This site asks a binder to cover exposed hydrophobic side chains while also satisfying the polar groups among them: a histidine, some open backbone, and a helix carrying arginine and lysine. The target is the delta subunit of coenzyme F420-reducing hydrogenase from Methanomicrobiales. All structures here are predicted, and the binding outcomes are computed from them, not measured.

Target sequence: MDGLFPEIIIAGVGNELFGDDGFGPVVIRALADYELPDNVKAMDVGLGGPHLIFSMLDPEVTKKLIIVDAMDFGGKPGDVTKIPADLLPEGRGERYMDAHSGNLLDPIGRLKGKMDIVIIGCQPGYIPAPDSEDFALELSPEVQGAVPKTVTVILQELES

Starting binder: GRRRYLKRALAHARKNYRDAQASFQARKEIGPISPELTEAFEDDIRYYKRRAEEFDAQLKALQ

The binder has 63 residues, arranged as two helices joined by a loop. Each mutant is made from the running best, initially this starting design. Target residues are always labelled as such; all others belong to the binder.

The first mutant is Asp44→Leu, in helix 2, where the aspartate rests against target Pro50 and hydrogen-bonds to the backbone of target His51. In the prediction, the edit appears to compromise binding. Leucine touches target Pro50, His51, Phe54 and Pro107, but the hydrogen bond is gone, as is the salt bridge from Glu36 to target Lys114. Extra hydrophobic contact probably cannot repay the cost of leaving a backbone group without its partner.

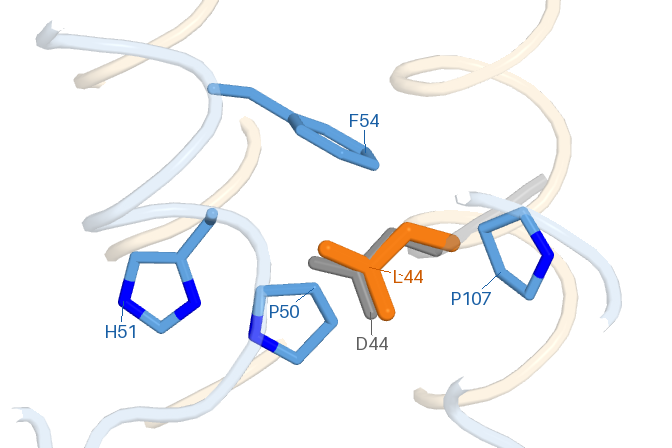
Asp44→Leu, with the old side chain in gray, the new one in orange, and target Pro50, His51, Phe54 and Pro107 in blue. Here and below, any dashes link polar atoms that lie close in one sampled model; some don't hold up in repeat predictions, and the text doesn't count them.

Ala9→Ser changes a helix 1 residue that has no consistent contact with the target. The thing to know is that it leaves the modelled interaction alone. Serine finds no partner either, so its hydroxyl presumably has little to contribute.

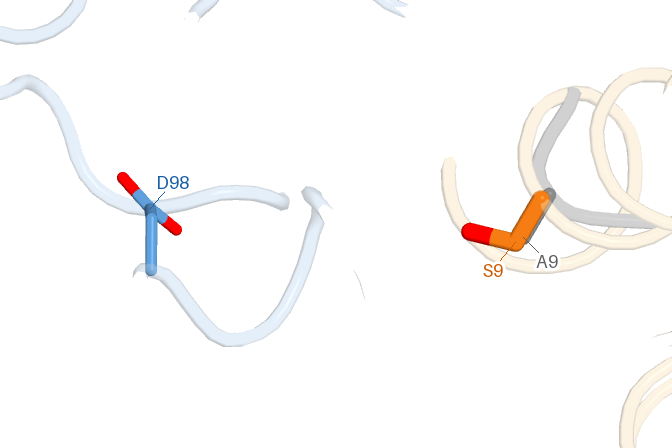
Ala9→Ser, shown with target Asp98.

Ala20→Ser alters a helix 1 residue that sits against target His51. Compared with the running best, it is predicted to bind about equally well. Serine keeps that contact, and His12 now meets target Leu47 and Ala99. There seems to be room here for a hydroxyl, though no reward for it.

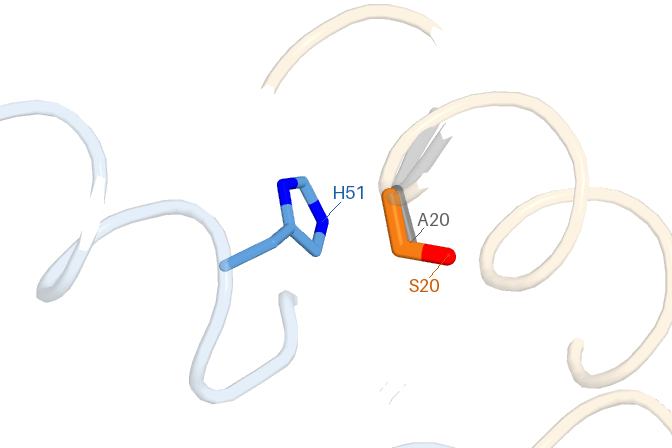
Ala20→Ser beside target His51.

Arg4→Pro replaces an arginine that forms a salt bridge with target Glu133. Relative to the running best, computed binding persists unchanged. Proline makes no lasting contact, which suggests that this bridge is dispensable. Proline is also generally easiest to accommodate near the start of a helix, as here.

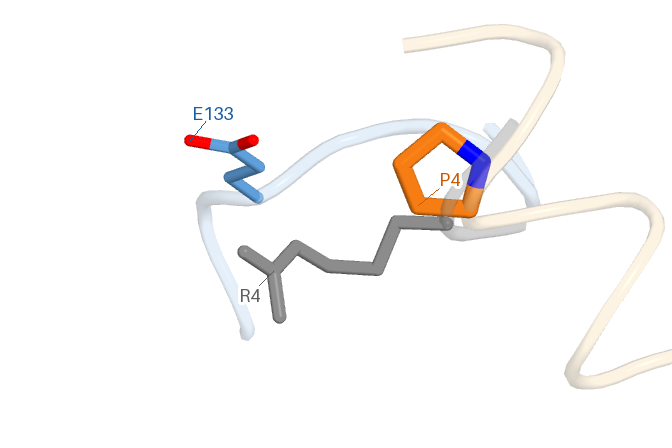
Arg4→Pro, shown with target Glu133.

Phe41→Thr removes a helix 2 ring that lies against target His51 and Phe54. Predicted affinity is diminished versus the running best, and the binder can no longer be placed reliably on the target. A small, branched threonine probably cannot fill the space the ring occupied.

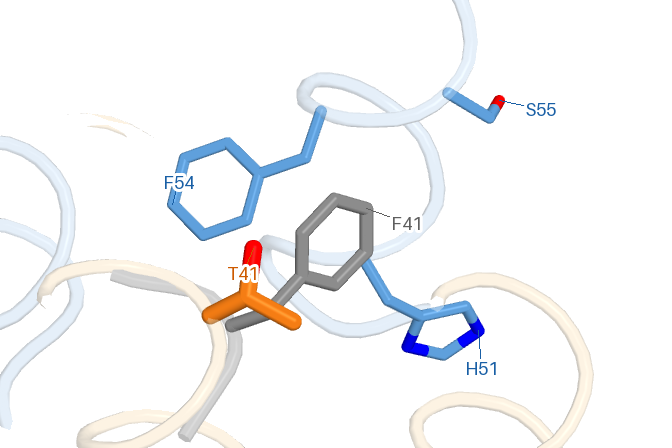
Phe41→Thr with target His51, Phe54 and Ser55.

Next door, Ala40→Val enlarges a residue tucked against target Phe54 and Arg110. Modelled binding by this mutant trails that of the running best. With no dependable bound arrangement to inspect, the reason is a guess: valine may crowd a close approach between helices, and it is also a poorer helix former.

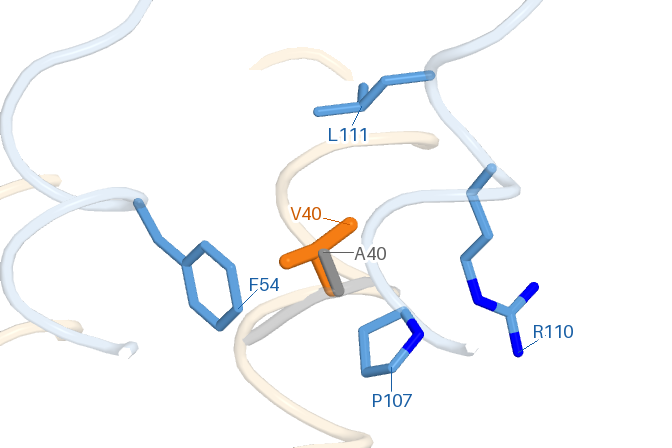
Ala40→Val with target Phe54, Pro107, Arg110 and Leu111.

Asp44→Glu lengthens the acid that touches target Pro50 and bonds to the backbone of target His51. By the calculation, this appears to boost binding, and the mutant becomes the running best. Glutamate keeps both interactions, adds packing against target His51 and Pro107, and hydrogen-bonds to the histidine side chain. Asp43 also settles against target Arg110. The extra methylene likely offers some of the reach of leucine without sacrificing the carboxylate.

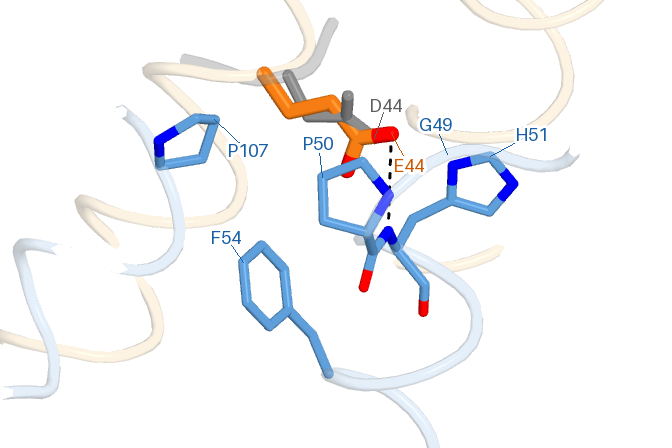
Asp44→Glu with target Gly49, Pro50, His51, Phe54 and Pro107.

Ile30→Gln + Glu44→Asp + Phe55→Tyr changes an isoleucine touching target Phe5, the glutamate just described, and a helix 2 phenylalanine with no regular partner. Together they weaken the predicted interaction. Gln30 only grazes target Phe5 and Ser55. Asp44 loses the additional glutamate contacts, although it hydrogen-bonds to target Asn103, and Tyr55 bonds to target Asp98. The previous mutant makes the shorter acid the main suspect, but the other edits may contribute.

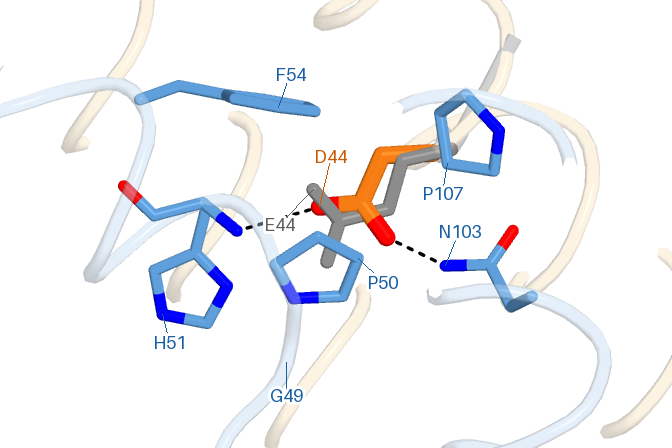
The Glu44→Asp edit with target Gly49, Pro50, His51, Phe54, Asn103 and Pro107.

Arg46→Lys swaps a helix 2 arginine lying close to another positive charge, target Arg110. Against the running best, it is predicted to make no real difference. Lysine has no persistent target contact, so any repulsion it relieves was probably minor.

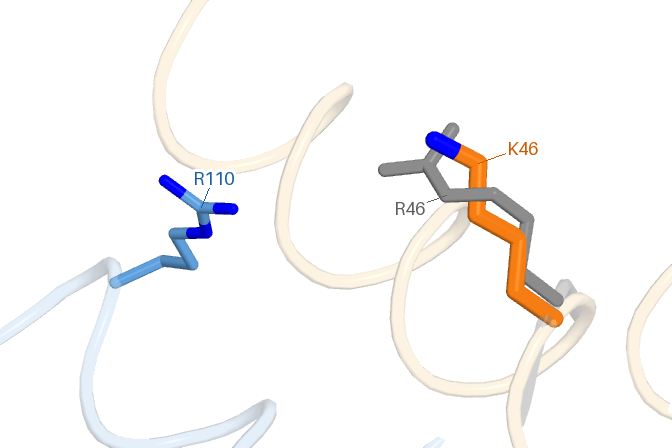
Arg46→Lys, shown with target Arg110.

Asn16→Met replaces a helix 1 residue that only brushes target Leu47, Gly48, Gly49 and His51. Computed binding improves, and Met16 joins Glu44 in the running best. Methionine lies against target Gly48, while Ser23 gains hydrogen bonds to target Ser55 and the backbone of target His51. Glycine leaves the main chain exposed, and a flexible nonpolar side chain may cover that surface better than a short amide.

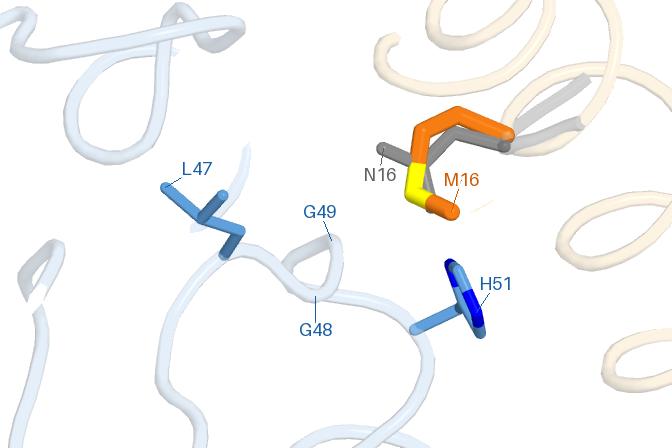
Asn16→Met with target Leu47, Gly48, Gly49 and His51.

His12→Glu puts an acid in helix 1 where histidine leans on target Leu47. Predicted affinity is retained from the running best. Glutamate gives up that contact, and both new Ser23 hydrogen bonds disappear, suggesting that none of these carries much weight.

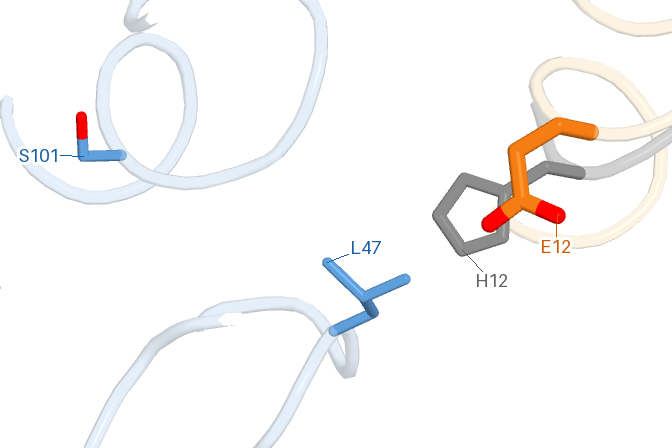
His12→Glu with target Leu47 and Ser101.

Ala20→Ile returns to the alanine facing target His51. Modelled binding falls far behind that of the running best, and no trustworthy docking emerges. Since serine was tolerated, bulk is the likely problem: a large, branched side chain may leave the histidine no room.

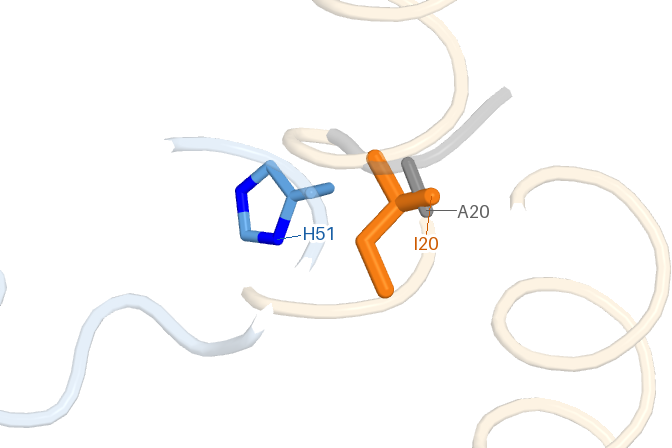
Ala20→Ile beside target His51.

His12→Phe + Ile30→Gln + Phe41→Tyr changes residues that contact, respectively, target Leu47, target Phe5, and target His51 and Phe54. The combination appears neutral in the prediction. Both new rings keep their predecessors' partners, while Gln30 hardly reaches target Phe5. The Ser23 hydrogen bond and Arg27 packing with target Ser55 are lost, along with the Glu36 bridge to target Lys114. Set beside the threonine result, this suggests that position 41 needs a large ring, though opposing effects could be cancelling.

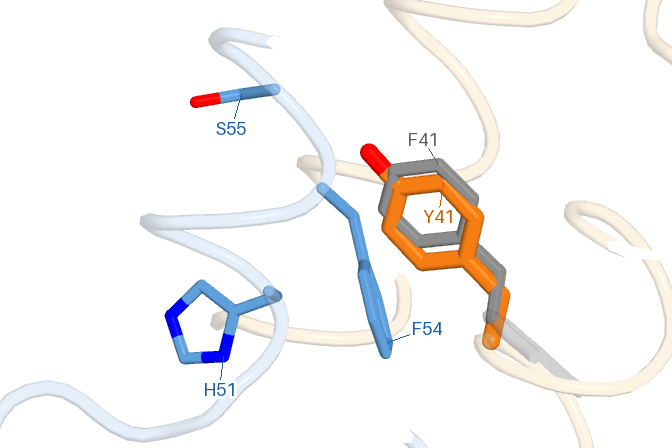
The Phe41→Tyr edit with target His51, Phe54 and Ser55.

His12→Met again replaces the histidine on target Leu47. It leaves the computed interaction essentially as it was. Methionine holds no stable contact, and the Ser23 hydrogen bonds drop out again. Position 12 seems fairly indifferent to side-chain chemistry.

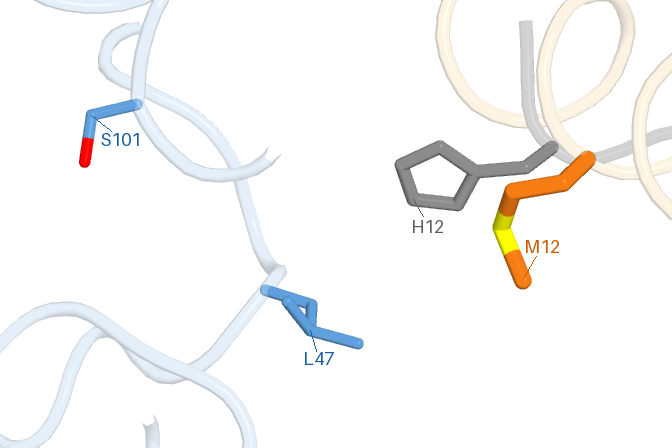
His12→Met with target Leu47 and Ser101.

Ser34→Arg is in the connecting loop, where serine just skims target Pro59. The binder is predicted to be neither better nor poorer than the running best. Arginine contacts target Pro59 and Glu60, forming a salt bridge with the latter, and Glu36 reaches target Leu111. However, the new charge sits near target Lys114, and the Ser23 hydrogen bonds and the Arg27 contact with target Ser55 are lost. Gains and losses may simply balance.

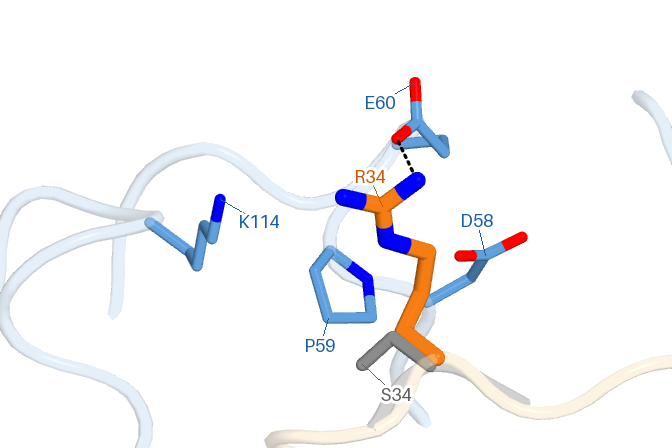
Ser34→Arg with target Asp58, Pro59, Glu60 and Lys114.

Gly31→Ala adds a methyl group to a loop residue with no sustained target contact. Relative to the running best, modelled binding improves, so Ala31 is carried forward. Alanine now rests on target Phe5, while Ile30 loses its contact with that ring. The methyl may fit there better, or replacing glycine may stiffen the loop.

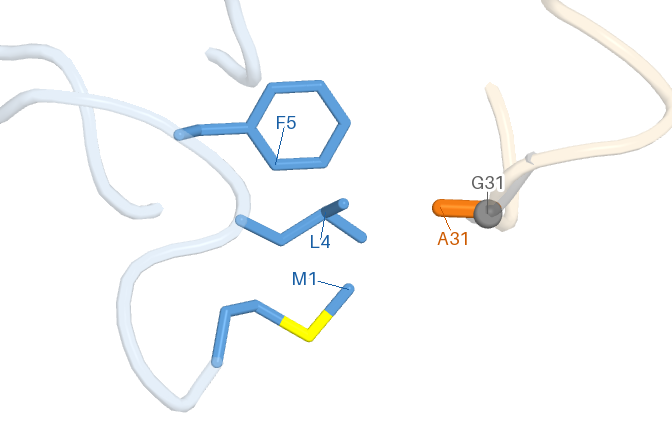
Gly31→Ala with target Met1, Leu4 and Phe5.

Ser23→Ala + Ile30→Gln + Arg51→Glu spans both helices. In the running best, Ser23 touches target His51 and hydrogen-bonds to target Ser55, Ile30 lies against target Leu4, and Arg51 grazes target Ser101. Predicted affinity is improved, and all three edits are kept. Ala23 still meets target His51, but Gln30 and Glu51 have no regular partners. Tyr48 gains packing and a hydrogen bond with target Asn103, while the Gly1 backbone bond to target Glu133 and the Glu44 contact with target Gly49 vanish. The binder may be seated a little differently, but the contacts do not clearly explain the gain, and no single edit can be credited.

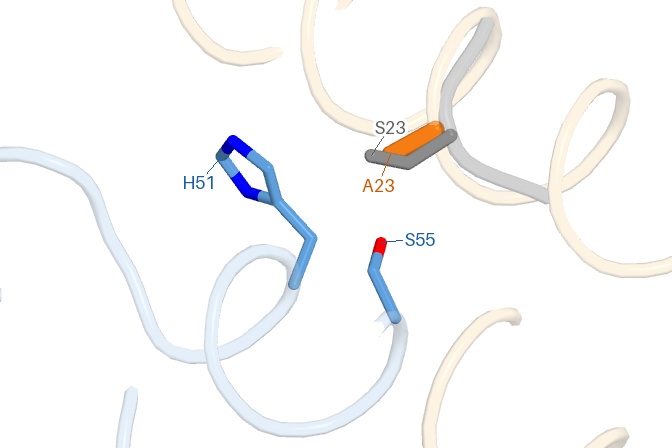
The Ser23→Ala edit with target His51 and Ser55.

Glu53→Asp shortens a helix 2 acid that does not engage the target. Computed binding resembles that of the running best. Aspartate does not engage it either, and keeping the charge probably leaves little changed.

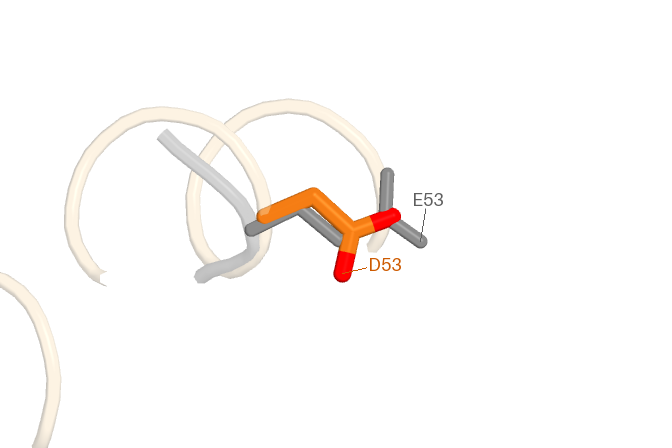
Glu53→Asp, with no target residue near enough to draw.

Asp19→Pro changes a residue in the middle of helix 1 that lightly touches target His51. In the model, it appears to compromise binding. Proline makes the same faint contact, while Tyr5 loses target Asp131 and Arg8 gains a hydrogen bond to the backbone of target Pro130. Unlike position 4, this position needs its backbone NH for helical hydrogen bonding, so proline likely distorts the stretch bearing Met16, Ala20 and Ala23.

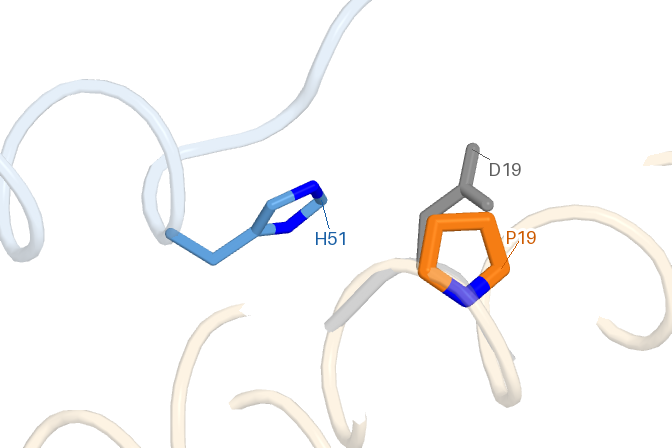
Asp19→Pro beside target His51.

The best design overall carries Asn16→Met + Ser23→Ala + Ile30→Gln + Gly31→Ala + Asp44→Glu + Arg51→Glu. It is predicted to bind far better than the starting design, and its interface is modelled with confidence.

Final binder: GRRRYLKRALAHARKMYRDAQAAFQARKEQAPISPELTEAFEDEIRYYKREAEEFDAQLKALQ

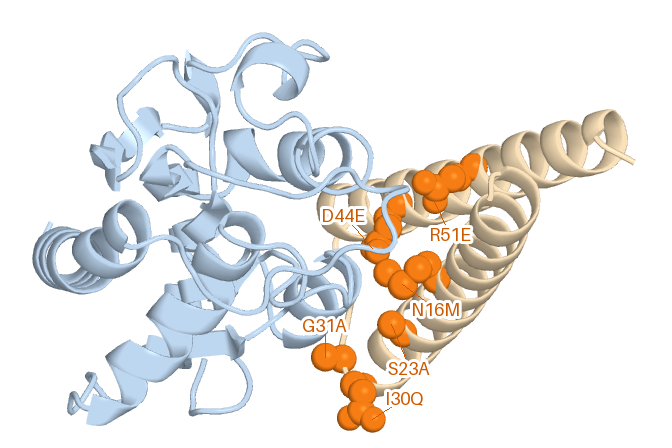
The final complex, with the target in pale blue, the binder in pale orange, and side chains that differ from the start as orange spheres.

The predictions favor a binder built closely around target His51 and Phe54. Position 44 does best with glutamate, which combines packing with hydrogen bonds to both the backbone and side chain of target His51. Position 41 appears to need an aromatic ring, while positions 20 and 40 should stay small. Beside this core, methionine at 16 covers target Gly48, and alanine at 31 meets target Phe5.

The modelled interface also includes Leu37 on the hydrophobic patch around target Phe54, Arg27 bonding to the backbone of target Leu57, Glu39 and Asp43 pairing with target Arg110, and Tyr47 and Tyr48 against target Asn103. None of these is edited, so their individual importance is untested.

The changes tried at positions 4, 9, 12, 34, 46 and 53 make little predicted difference, even when a salt bridge comes or goes. What the predictions argue against is branched bulk at 20 or 40, a small residue at 41, leucine or the shorter aspartate at 44, and proline in the middle of helix 1.